The target is the DUF7674 domain-containing protein from Atopobiaceae, and the binder is a nanobody; residues are numbered sequentially along each chain.

Target sequence: MDETKLNTLLLERFPELTGQFEEYTSWQDGIETGCFLTFEDLLLPLARQALNAHDKDFLARMGDFIEELMTSDDEHAVNVATVGLIEGLKAYGNPLIRSFLGPVSLEEFDTMAY
Starting nanobody: QVQLVESGGGLVQAGGSLRLSCAASGFTVSDVQMHWYRQAPGKEREWVAAIRWYSDSTHYADSVKGRFTISRDNAKNTVYLQMNSLKPEDTAVYYCNVFIIDDDLNSANYWGQGTQVTVSA

This is the structural model for those sequences.
């Protein structure tokens, strides 16, 4: 799964990001912008806000999205989910996210060194 | 108020090295992902490198991998770009950048003034 497909999937699962995505990527490769960048600078801050606000609906979507990537057969998608999302969520230090992670994502979250 | 001030650019021969600095104020560089971009004359601005806020892990454009290193000094609130094995195609104005989404989900893109790097053949 290339950058275009991953970014397209991001916007399908989180259409509320579309305006910020366009602003962020206008100085880059647009929909082809590296997914570590778009996931880390756009999706992670929204997840942090949702954790602080206890936005269960957003957190459920976030957990489902991460599990979708982690259970895919695509090594790049798994790596983007691990490095671009799970590591950042663990670094935030808010344990609420564990309640929304699927089984593959939760195992990675709990066992990673940080 | 966020400010980013780049320095360390100059004229260098191909194969040479430069270290760019980005002094930040109005935020803490270890709290956000920091970026370097560059813009050659007549071309669009191009992403170069990023350093993550919670680790020393880094991302690079393919054109600079193995030659450039982004790093951070938290005590000085400063980000660096070590550029080695410079090529004429690295000639550009280099910009430090941060994109911040606040607690109200407002976003802002902050740029420095840029520092010129010129690589002669």
């Amino acid at each position: 799964m290339d950058e275009t497909k991953l970014n397209t999937l991001l916007l399908e699962r989180f259409p509320e990001l579309t305006g910020q995505f366009e602003e962020y990527t206008s100085w880059q490769d647009g929909i082809e912008t590296g997914c570590f960048l778009t996931f880390e600078d756009l999706l992670l801050p929204l997840a942090r806000q949702a954790l602080n606000a206890h936005d269960k609906d957003f957190l459920a979507r976030m957990g489902d999205f991460i599990e979708e990537l982690m259970t895919s057969d695509d090594e790049h998608a798994v790596n983007v989910a691990t490095v671009g999302l799970i590591e950042g969520l663990k670094a935030y230090g808010n344990p609420l996210i564990r309640s929304f992670l699927g089984p593959v994502s939760l195992e990675e979250f709990d066992t990673m060194a940080y | 108020q966020v400010q980013l001030v780049e320095s360390g650019g100059g004229l260098v021969q191909a194969g040479g090295s430069l270290r760019l600095s980005c002094a930040a104020s109005g935020f803490t560089v270890s709290d956000v992902q920091m970026h370097w971009y560059r813009q050659a004359p007549g071309k669009e601005r191009e992403w170069v490198a990023a350093i993550r806020w919670y680790s020393d892990s880094t991302h690079y454009a393919d054109s600079v991998k193995g030659r450039f290193t982004i790093s951070r000094d938290n005590a000085k609130n400063t980000v660096y770009l070590q550029m080695n094995s410079l090529k004429p195609e690295d000639t550009a104005v280099y910009y430090c950048n941060v994109f911040i989404i606040d607690d109200d989900l407002n976003s802002a893109n902050y740029w420095g003034q840029g520092t010129q790097v010129t690589v002669s053949a």

Nothing here has been tested at the bench: the structures and the outcomes alike are model predictions.

What happens when the starting nanobody takes Q33N + N109H? In CDR1, Gln33 hydrogen-bonds to and packs against target Asp41. In CDR3, Asn109 only grazes target Glu23 and Trp27. The pair is predicted to be strongly advantageous, and both mutations are carried forward. Asn33 keeps Asp41 and adds a hydrogen bond to the backbone of Glu40, while His109 bonds to the backbone of Glu23 and Tyr24 and packs on Tyr24 and Trp27. Histidine's polar, aromatic ring probably suits that patch, though the two effects aren't separated.

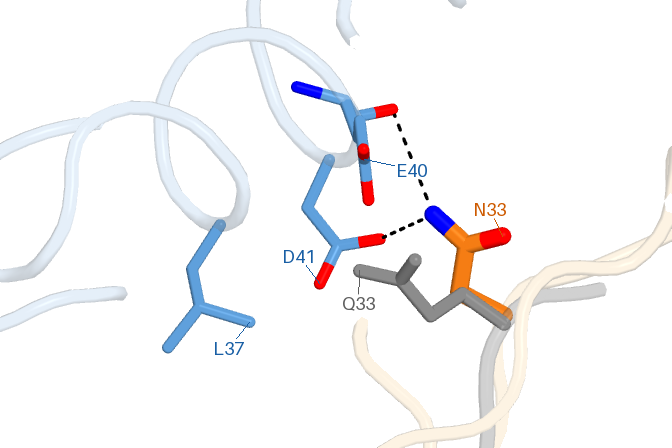
Q33N beside target Leu37, Glu40 and Asp41, with the old side chain in gray, the new one in orange and the target's residues in blue. Each close-up shows one of several predicted models, with close polar atoms joined by dashes; only those that persist from model to model count as bonds in the text.

Can CDR3 of the best design so far accept S107T + H109A? Ser107 hydrogen-bonds to target Glu23, and His109 holds the Glu23, Tyr24 and Trp27 patch just described. The candidate is predicted to be severely damaging, so neither mutation is kept. The model can't place either new residue reliably, so there are no contacts to interpret. Alanine does lack the ring and polar groups of histidine, which may matter here.

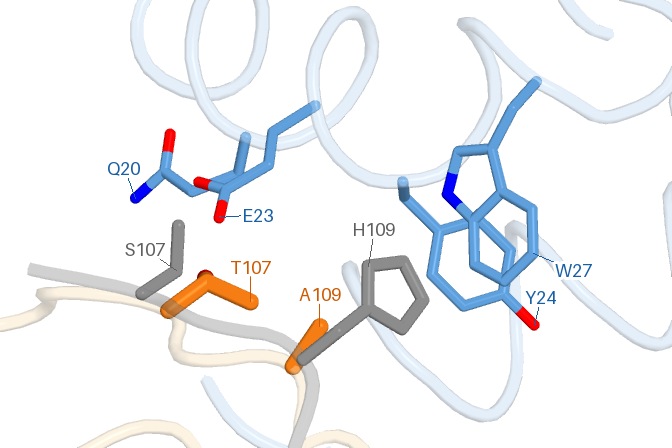
H109A and S107T near target Gln20, Glu23, Tyr24 and Trp27.

How does the best design so far respond to D102E + L105I, two conservative swaps in CDR3? Asp102 reaches target Gln49 through a backbone hydrogen bond. Leu105 makes a backbone hydrogen bond to Gln20 and packs on Leu46. The pair is predicted to be harmful, and is dropped. Glu102 keeps its backbone bond, but Ile105 loses both of Leu105's interactions and retains only slight contact with Gln20. Since the two side chains are equally greasy, shape is the likelier issue.

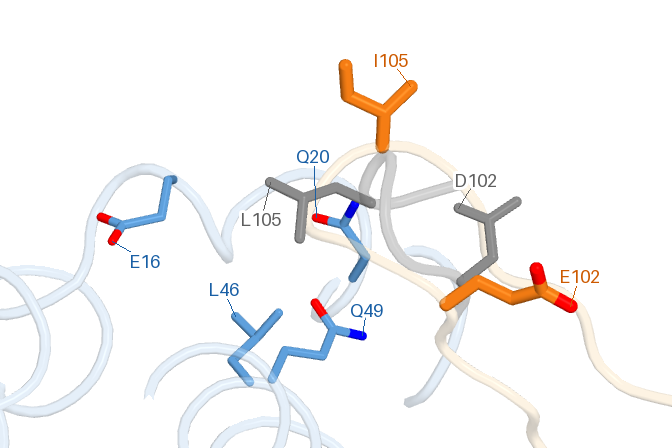
L105I and D102E near target Glu16, Gln20, Leu46 and Gln49.

What if the same loop receives D102G + S107F? Asp102 offers its backbone bond to target Gln49, and Ser107 its hydrogen bond to Glu23. This candidate is expected to reduce affinity greatly, and the best design so far stands. Gly102 has no lasting contact with the target. Phe107 packs on Gln20, Pro45 and Leu46 but can't replace serine's hydrogen bond, so added greasy surface apparently doesn't compensate. Either mutation could be contributing.

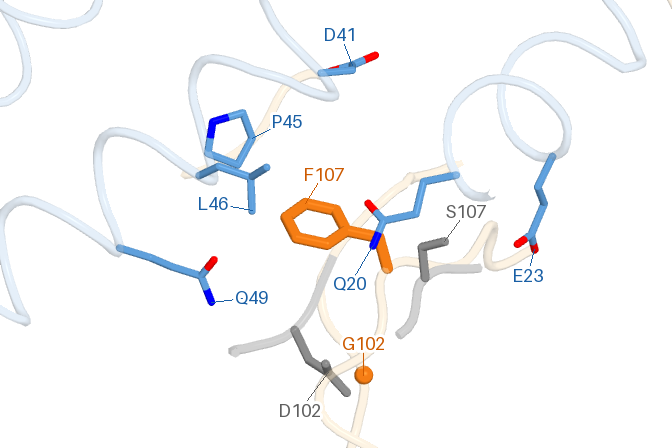
S107F and D102G near target Gln20, Glu23, Asp41, Pro45, Leu46 and Gln49.

Could residues that touch nothing matter? V32N + S57R tests one such position in CDR1 and one in CDR2. The pair is predicted to be helpful, and both mutations join the best design so far. Asn32 still makes no steady contact, whereas Arg57 packs on target Val83 and forms a salt bridge with Glu87. Opposite charges attract, so Arg57 is the more readable contributor, but the pairing leaves the credit unassigned.

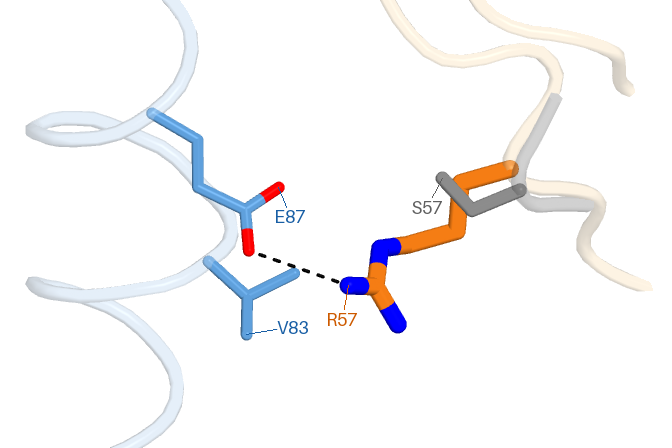
S57R near target Val83 and Glu87.

What does S55N + H109E do? Ser55, in CDR2, lightly touches target Glu87 and Tyr114. His109 bonds to the backbone of Glu23 and Tyr24 and packs on Glu23, Tyr24 and Trp27. The candidate is predicted to be severely damaging, and is set aside. Neither new residue has a trustworthy placement. A negative side chain replacing histidine close to Glu23 might well be repelled, but the share due to S55N is unknown.

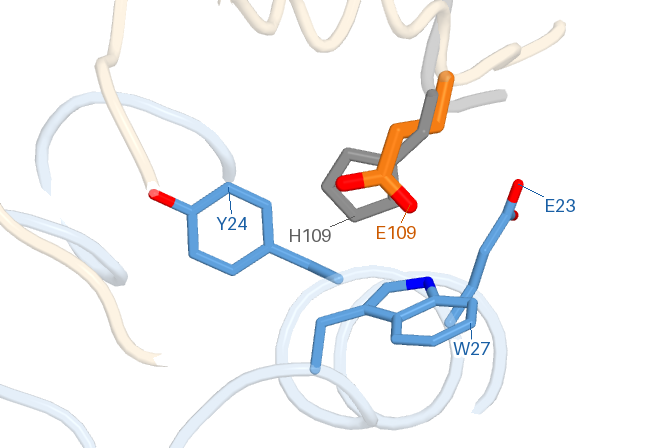
H109E near target Glu23, Tyr24 and Trp27.

Is there room for larger side chains in A50Q + I101Y? Ala50, in CDR2, barely meets target Leu37. Ile101, in CDR3, packs on Leu42 and Leu46 and makes a backbone hydrogen bond to Gln49. The pair is expected to reduce affinity sharply, and is not kept. Gln50 actually gains packing on Leu37 and a hydrogen bond to Glu40. Tyr101 packs on Gln20, Pro45 and Leu46 but loses Leu42 and the backbone bond, and Ser107 loses Glu23. The bulkier, more polar tyrosine may disturb the loop.

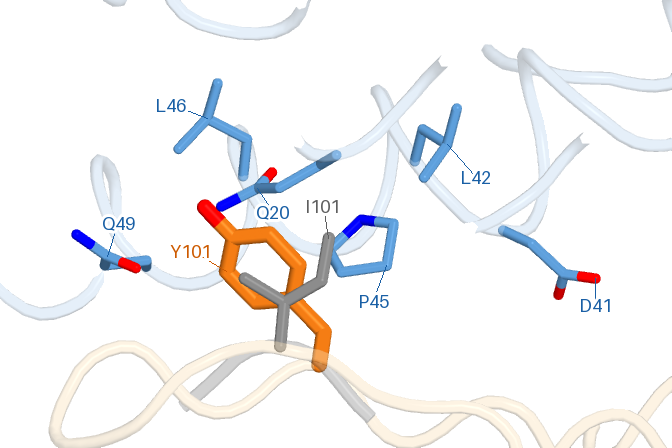
I101Y near target Gln20, Asp41, Leu42, Pro45, Leu46 and Gln49.

How do Y54R + H109L fare? Tyr54, in CDR2, hydrogen-bonds to the backbone of target Val83 and packs on Glu87, Gly88 and Ala91; His109 still holds its polar and aromatic contacts. The result is predicted to be strongly harmful, leaving the best design so far unchanged. Arg54 only skims Ala91, despite the acidic residue nearby. Leu109 still packs on Tyr24 and Trp27 but, having no polar group, forms no hydrogen bonds. Both losses may count.

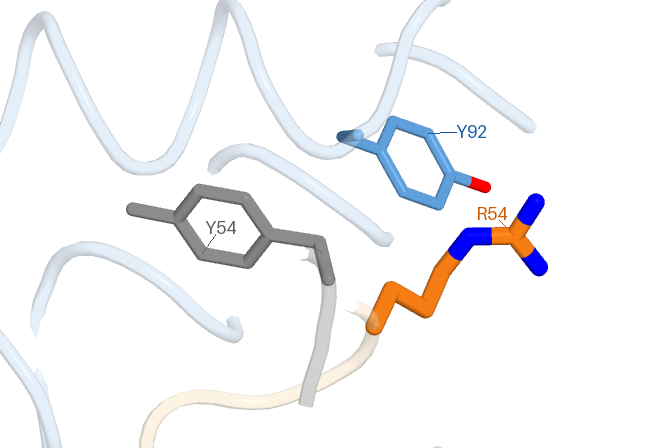
Y54R near target Tyr92, with the old binder laid onto the new pose.

What follows from R57S + S107W? Arg57 packs on target Val83 and bridges to Glu87, while Ser107 hydrogen-bonds to Glu23. The candidate is predicted to be severely damaging, and both mutations are rejected. Ser57 touches nothing steadily. Trp107 packs on Gln20 and Pro45 without the bond to Glu23, and Ile101 loses Leu42 and Leu46. A side chain as large as tryptophan may push the loop out of place, though the lost charge pair could also contribute.

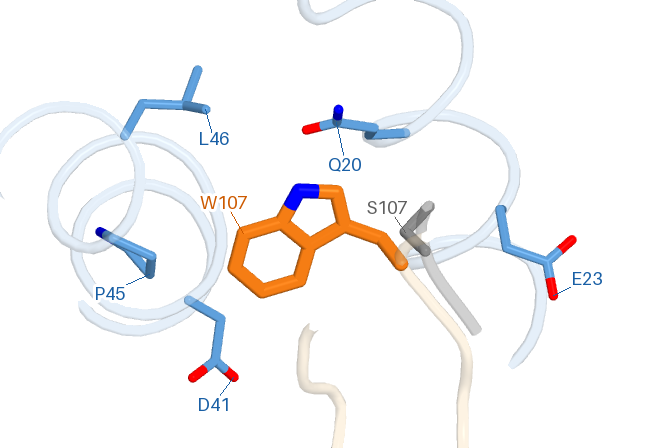
S107W near target Gln20, Glu23, Asp41, Pro45 and Leu46.

Now strip polarity from CDR2 with Y54F + R57L: does the interface suffer? Tyr54 bonds to the backbone of target Val83 and packs on Glu87, Gly88 and Ala91; Arg57 has its salt bridge to Glu87. The pair is predicted to be tolerated, with essentially no change, so the best design so far stays as it is. Phe54 keeps the packing and adds Leu44, while Leu57 just brushes Val83. The extra greasy contact may offset the lost polar ones.

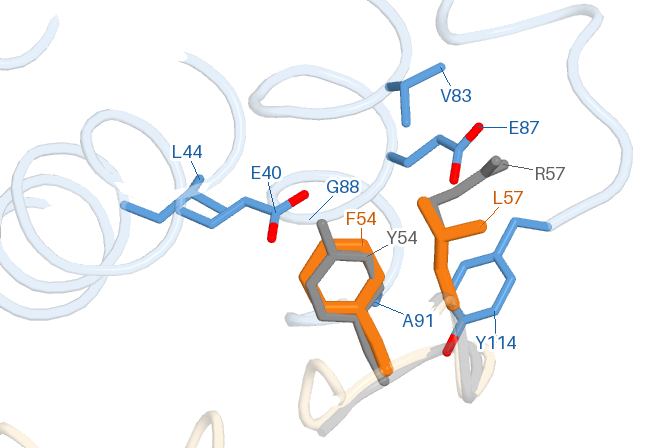
Y54F and R57L near target Glu40, Leu44, Val83, Glu87, Gly88, Ala91 and Tyr114.

Are the greasy residues of CDR3 interchangeable? F99L + L105F asks this where Phe99 packs on target Glu23, Tyr24 and Leu42, and Leu105 packs on Leu46 and makes a backbone bond to Gln20. The candidate is predicted to be strongly damaging, and is discarded. Neither residue can be placed with confidence. Both replacements are greasy, so greasiness alone seems insufficient; size and shape probably matter.

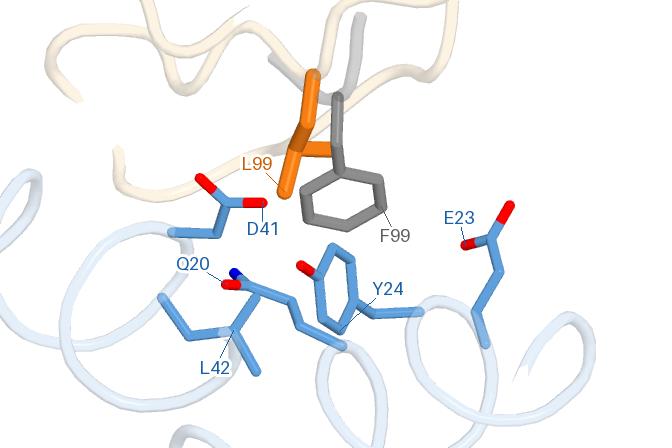
F99L near target Gln20, Glu23, Tyr24, Asp41 and Leu42.

Would a positive charge in CDR1 and a different ring in CDR3 help, as N33R + H109Y? Asn33 bonds to target Asp41 and the backbone of Glu40; His109 bonds to the backbone of Glu23 and Tyr24. The pair is expected to reduce affinity greatly, and is left out. Arg33 forms salt bridges with Glu40 and Asp41, yet His35 loses Asp41 and Tyr37 loses Gln28. Tyr109 keeps the stacking partners but not the bond to Glu23. Arginine's bulk may unsettle its neighbors.

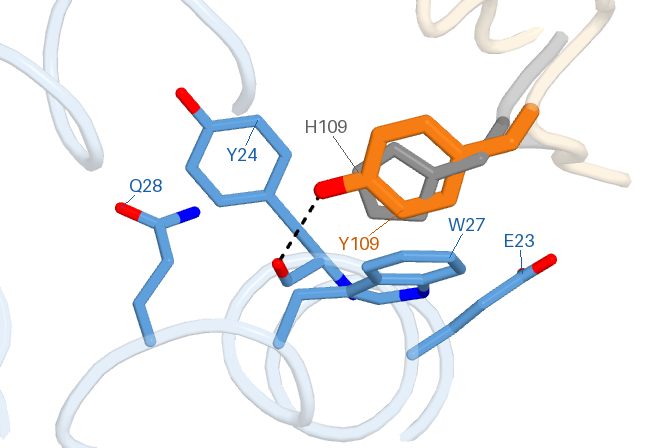
H109Y near target Glu23, Tyr24, Trp27 and Gln28.

What if both CDRs gain an acid, through N33D + Y54D? Asn33 faces target Glu40 and Asp41, and Tyr54 covers Glu87, Gly88 and Ala91. The candidate is predicted to be harmful, and neither mutation is carried forward. Asp33 puts a like charge beside Glu40 and Asp41, and Asp54 packs only on Ala91. Repulsion from the target's acidic residues is a likely reason.

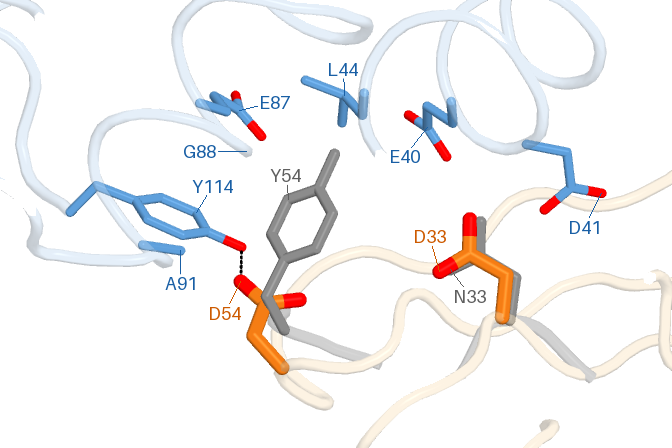
Y54D and N33D near target Glu40, Asp41, Leu44, Glu87, Gly88, Ala91 and Tyr114.

Do two arginines in CDR1, N33R + H35R, serve better? Asn33 bonds to target Asp41 and the backbone of Glu40, and His35 also hydrogen-bonds to Asp41. The pair is predicted to be damaging, and is dropped. Arg33 bridges to Glu40 and Asp41; Arg35 bridges to Asp41 and hydrogen-bonds to Tyr24. Meanwhile, Tyr37 loses packing on Trp27 and Gln28. The attractive new charges don't explain the decline, though crowding by two large side chains might.

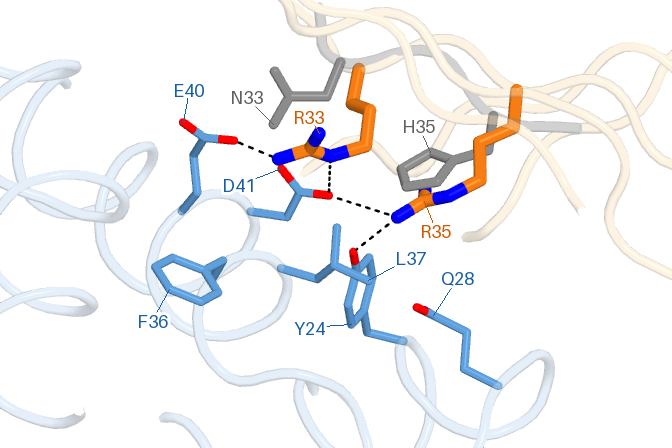
N33R and H35R near target Tyr24, Gln28, Phe36, Leu37, Glu40 and Asp41.

What about H35I + Y54F? His35 hydrogen-bonds to target Asp41, and Tyr54 bonds to the backbone of Val83 while packing on Glu87, Gly88 and Ala91. The candidate is predicted to be severely harmful, and is not adopted. Ile35 barely reaches Tyr24 and Gln28. Phe54 packs on Glu40, Glu87 and Gly88, while Arg52 loses its salt bridge with Glu87. Isoleucine can't hydrogen-bond to Asp41, which probably hurts.

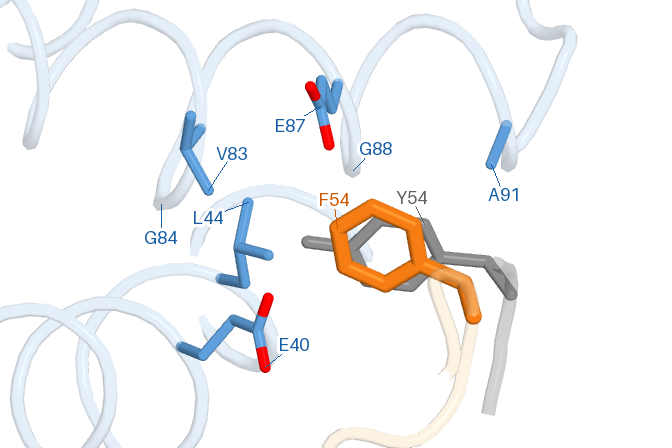
Y54F near target Glu40, Leu44, Val83, Gly84, Glu87, Gly88 and Ala91.

Can CDR2 give up contact through Y54M + S55G? Tyr54 has its bond to the backbone of target Val83 and its packing on Glu87, Gly88 and Ala91; Ser55 barely touches Glu87 and Tyr114. The pair is predicted to be advantageous, and both mutations are kept. Met54 merely grazes Ala91, and Gly55 Tyr114. Nearby, Arg52 now packs on Glu87 and Trp53 on Leu44. These shifts may help, but the contacts don't clearly account for the gain.

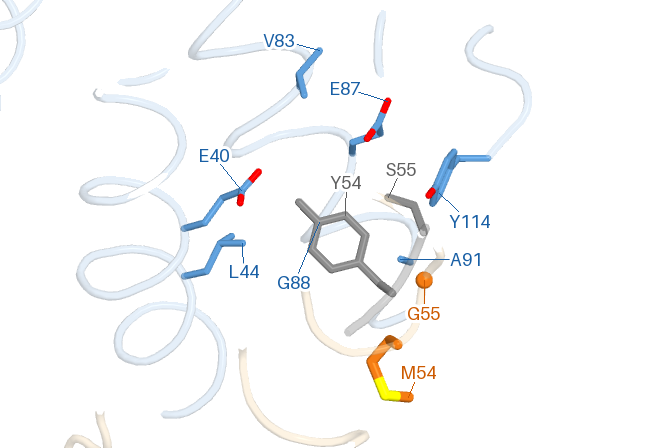
Y54M and S55G near target Glu40, Leu44, Val83, Glu87, Gly88, Ala91 and Tyr114.

Finally, what does D56S + L105G reveal? Asp56, in CDR2, lightly touches target Tyr114, while Leu105 packs on Leu46 and makes a backbone bond to Gln20. The candidate is predicted to be harmful, so the best design so far remains in place. Ser56 has no steady contact. Gly105 keeps the backbone bond but, without a side chain, loses Leu46. That missing greasy contact is a plausible cause.

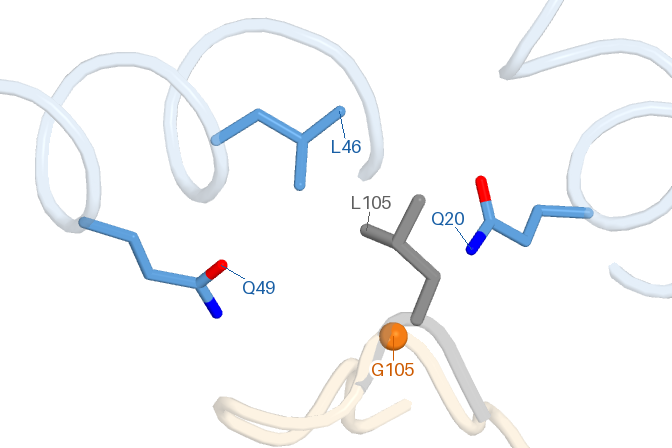
L105G near target Gln20, Leu46 and Gln49.

The overall best is therefore the design carrying Q33N + N109H + V32N + S57R + Y54M + S55G, predicted to be far better than the starting nanobody.

Final nanobody: QVQLVESGGGLVQAGGSLRLSCAASGFTVSDNNMHWYRQAPGKEREWVAAIRWMGDRTHYADSVKGRFTISRDNAKNTVYLQMNSLKPEDTAVYYCNVFIIDDDLNSAHYWGQGTQVTVSA

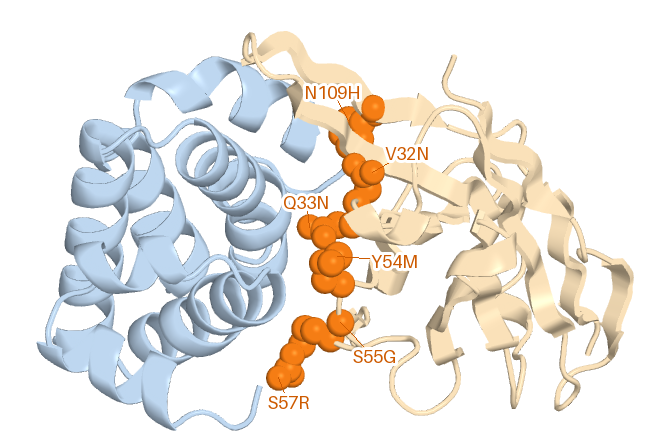
The whole final complex, with the target in pale blue, the binder in pale orange and the side chains that differ from the start as orange spheres.

What does this target want from a binder? The predictions favor a compact, neutral, polar residue at 33 and histidine at 35, facing target Glu40 and Asp41; arginine's added salt bridges don't rescue either position. In CDR3 they favor Phe99, Ile101 and Leu105 against the greasy patch around Leu42 and Leu46, small Ser107 beside Glu23, and His109, both polar and aromatic, over Tyr24 and Trp27. Every replacement tried at these CDR3 positions fares worse, though always with a companion mutation. In CDR2, Arg57 can pair with Glu87 but isn't clearly essential, and position 54 accepts methionine or, in one pairing, phenylalanine. The modelled contacts of Arg52 with Glu40 and Glu87, and of His59 with Glu40, look worth keeping, though neither residue was varied. Best avoided are acids facing the target's acidic surface, bulky side chains at 107, and the assumption that more contacts mean stronger predicted binding.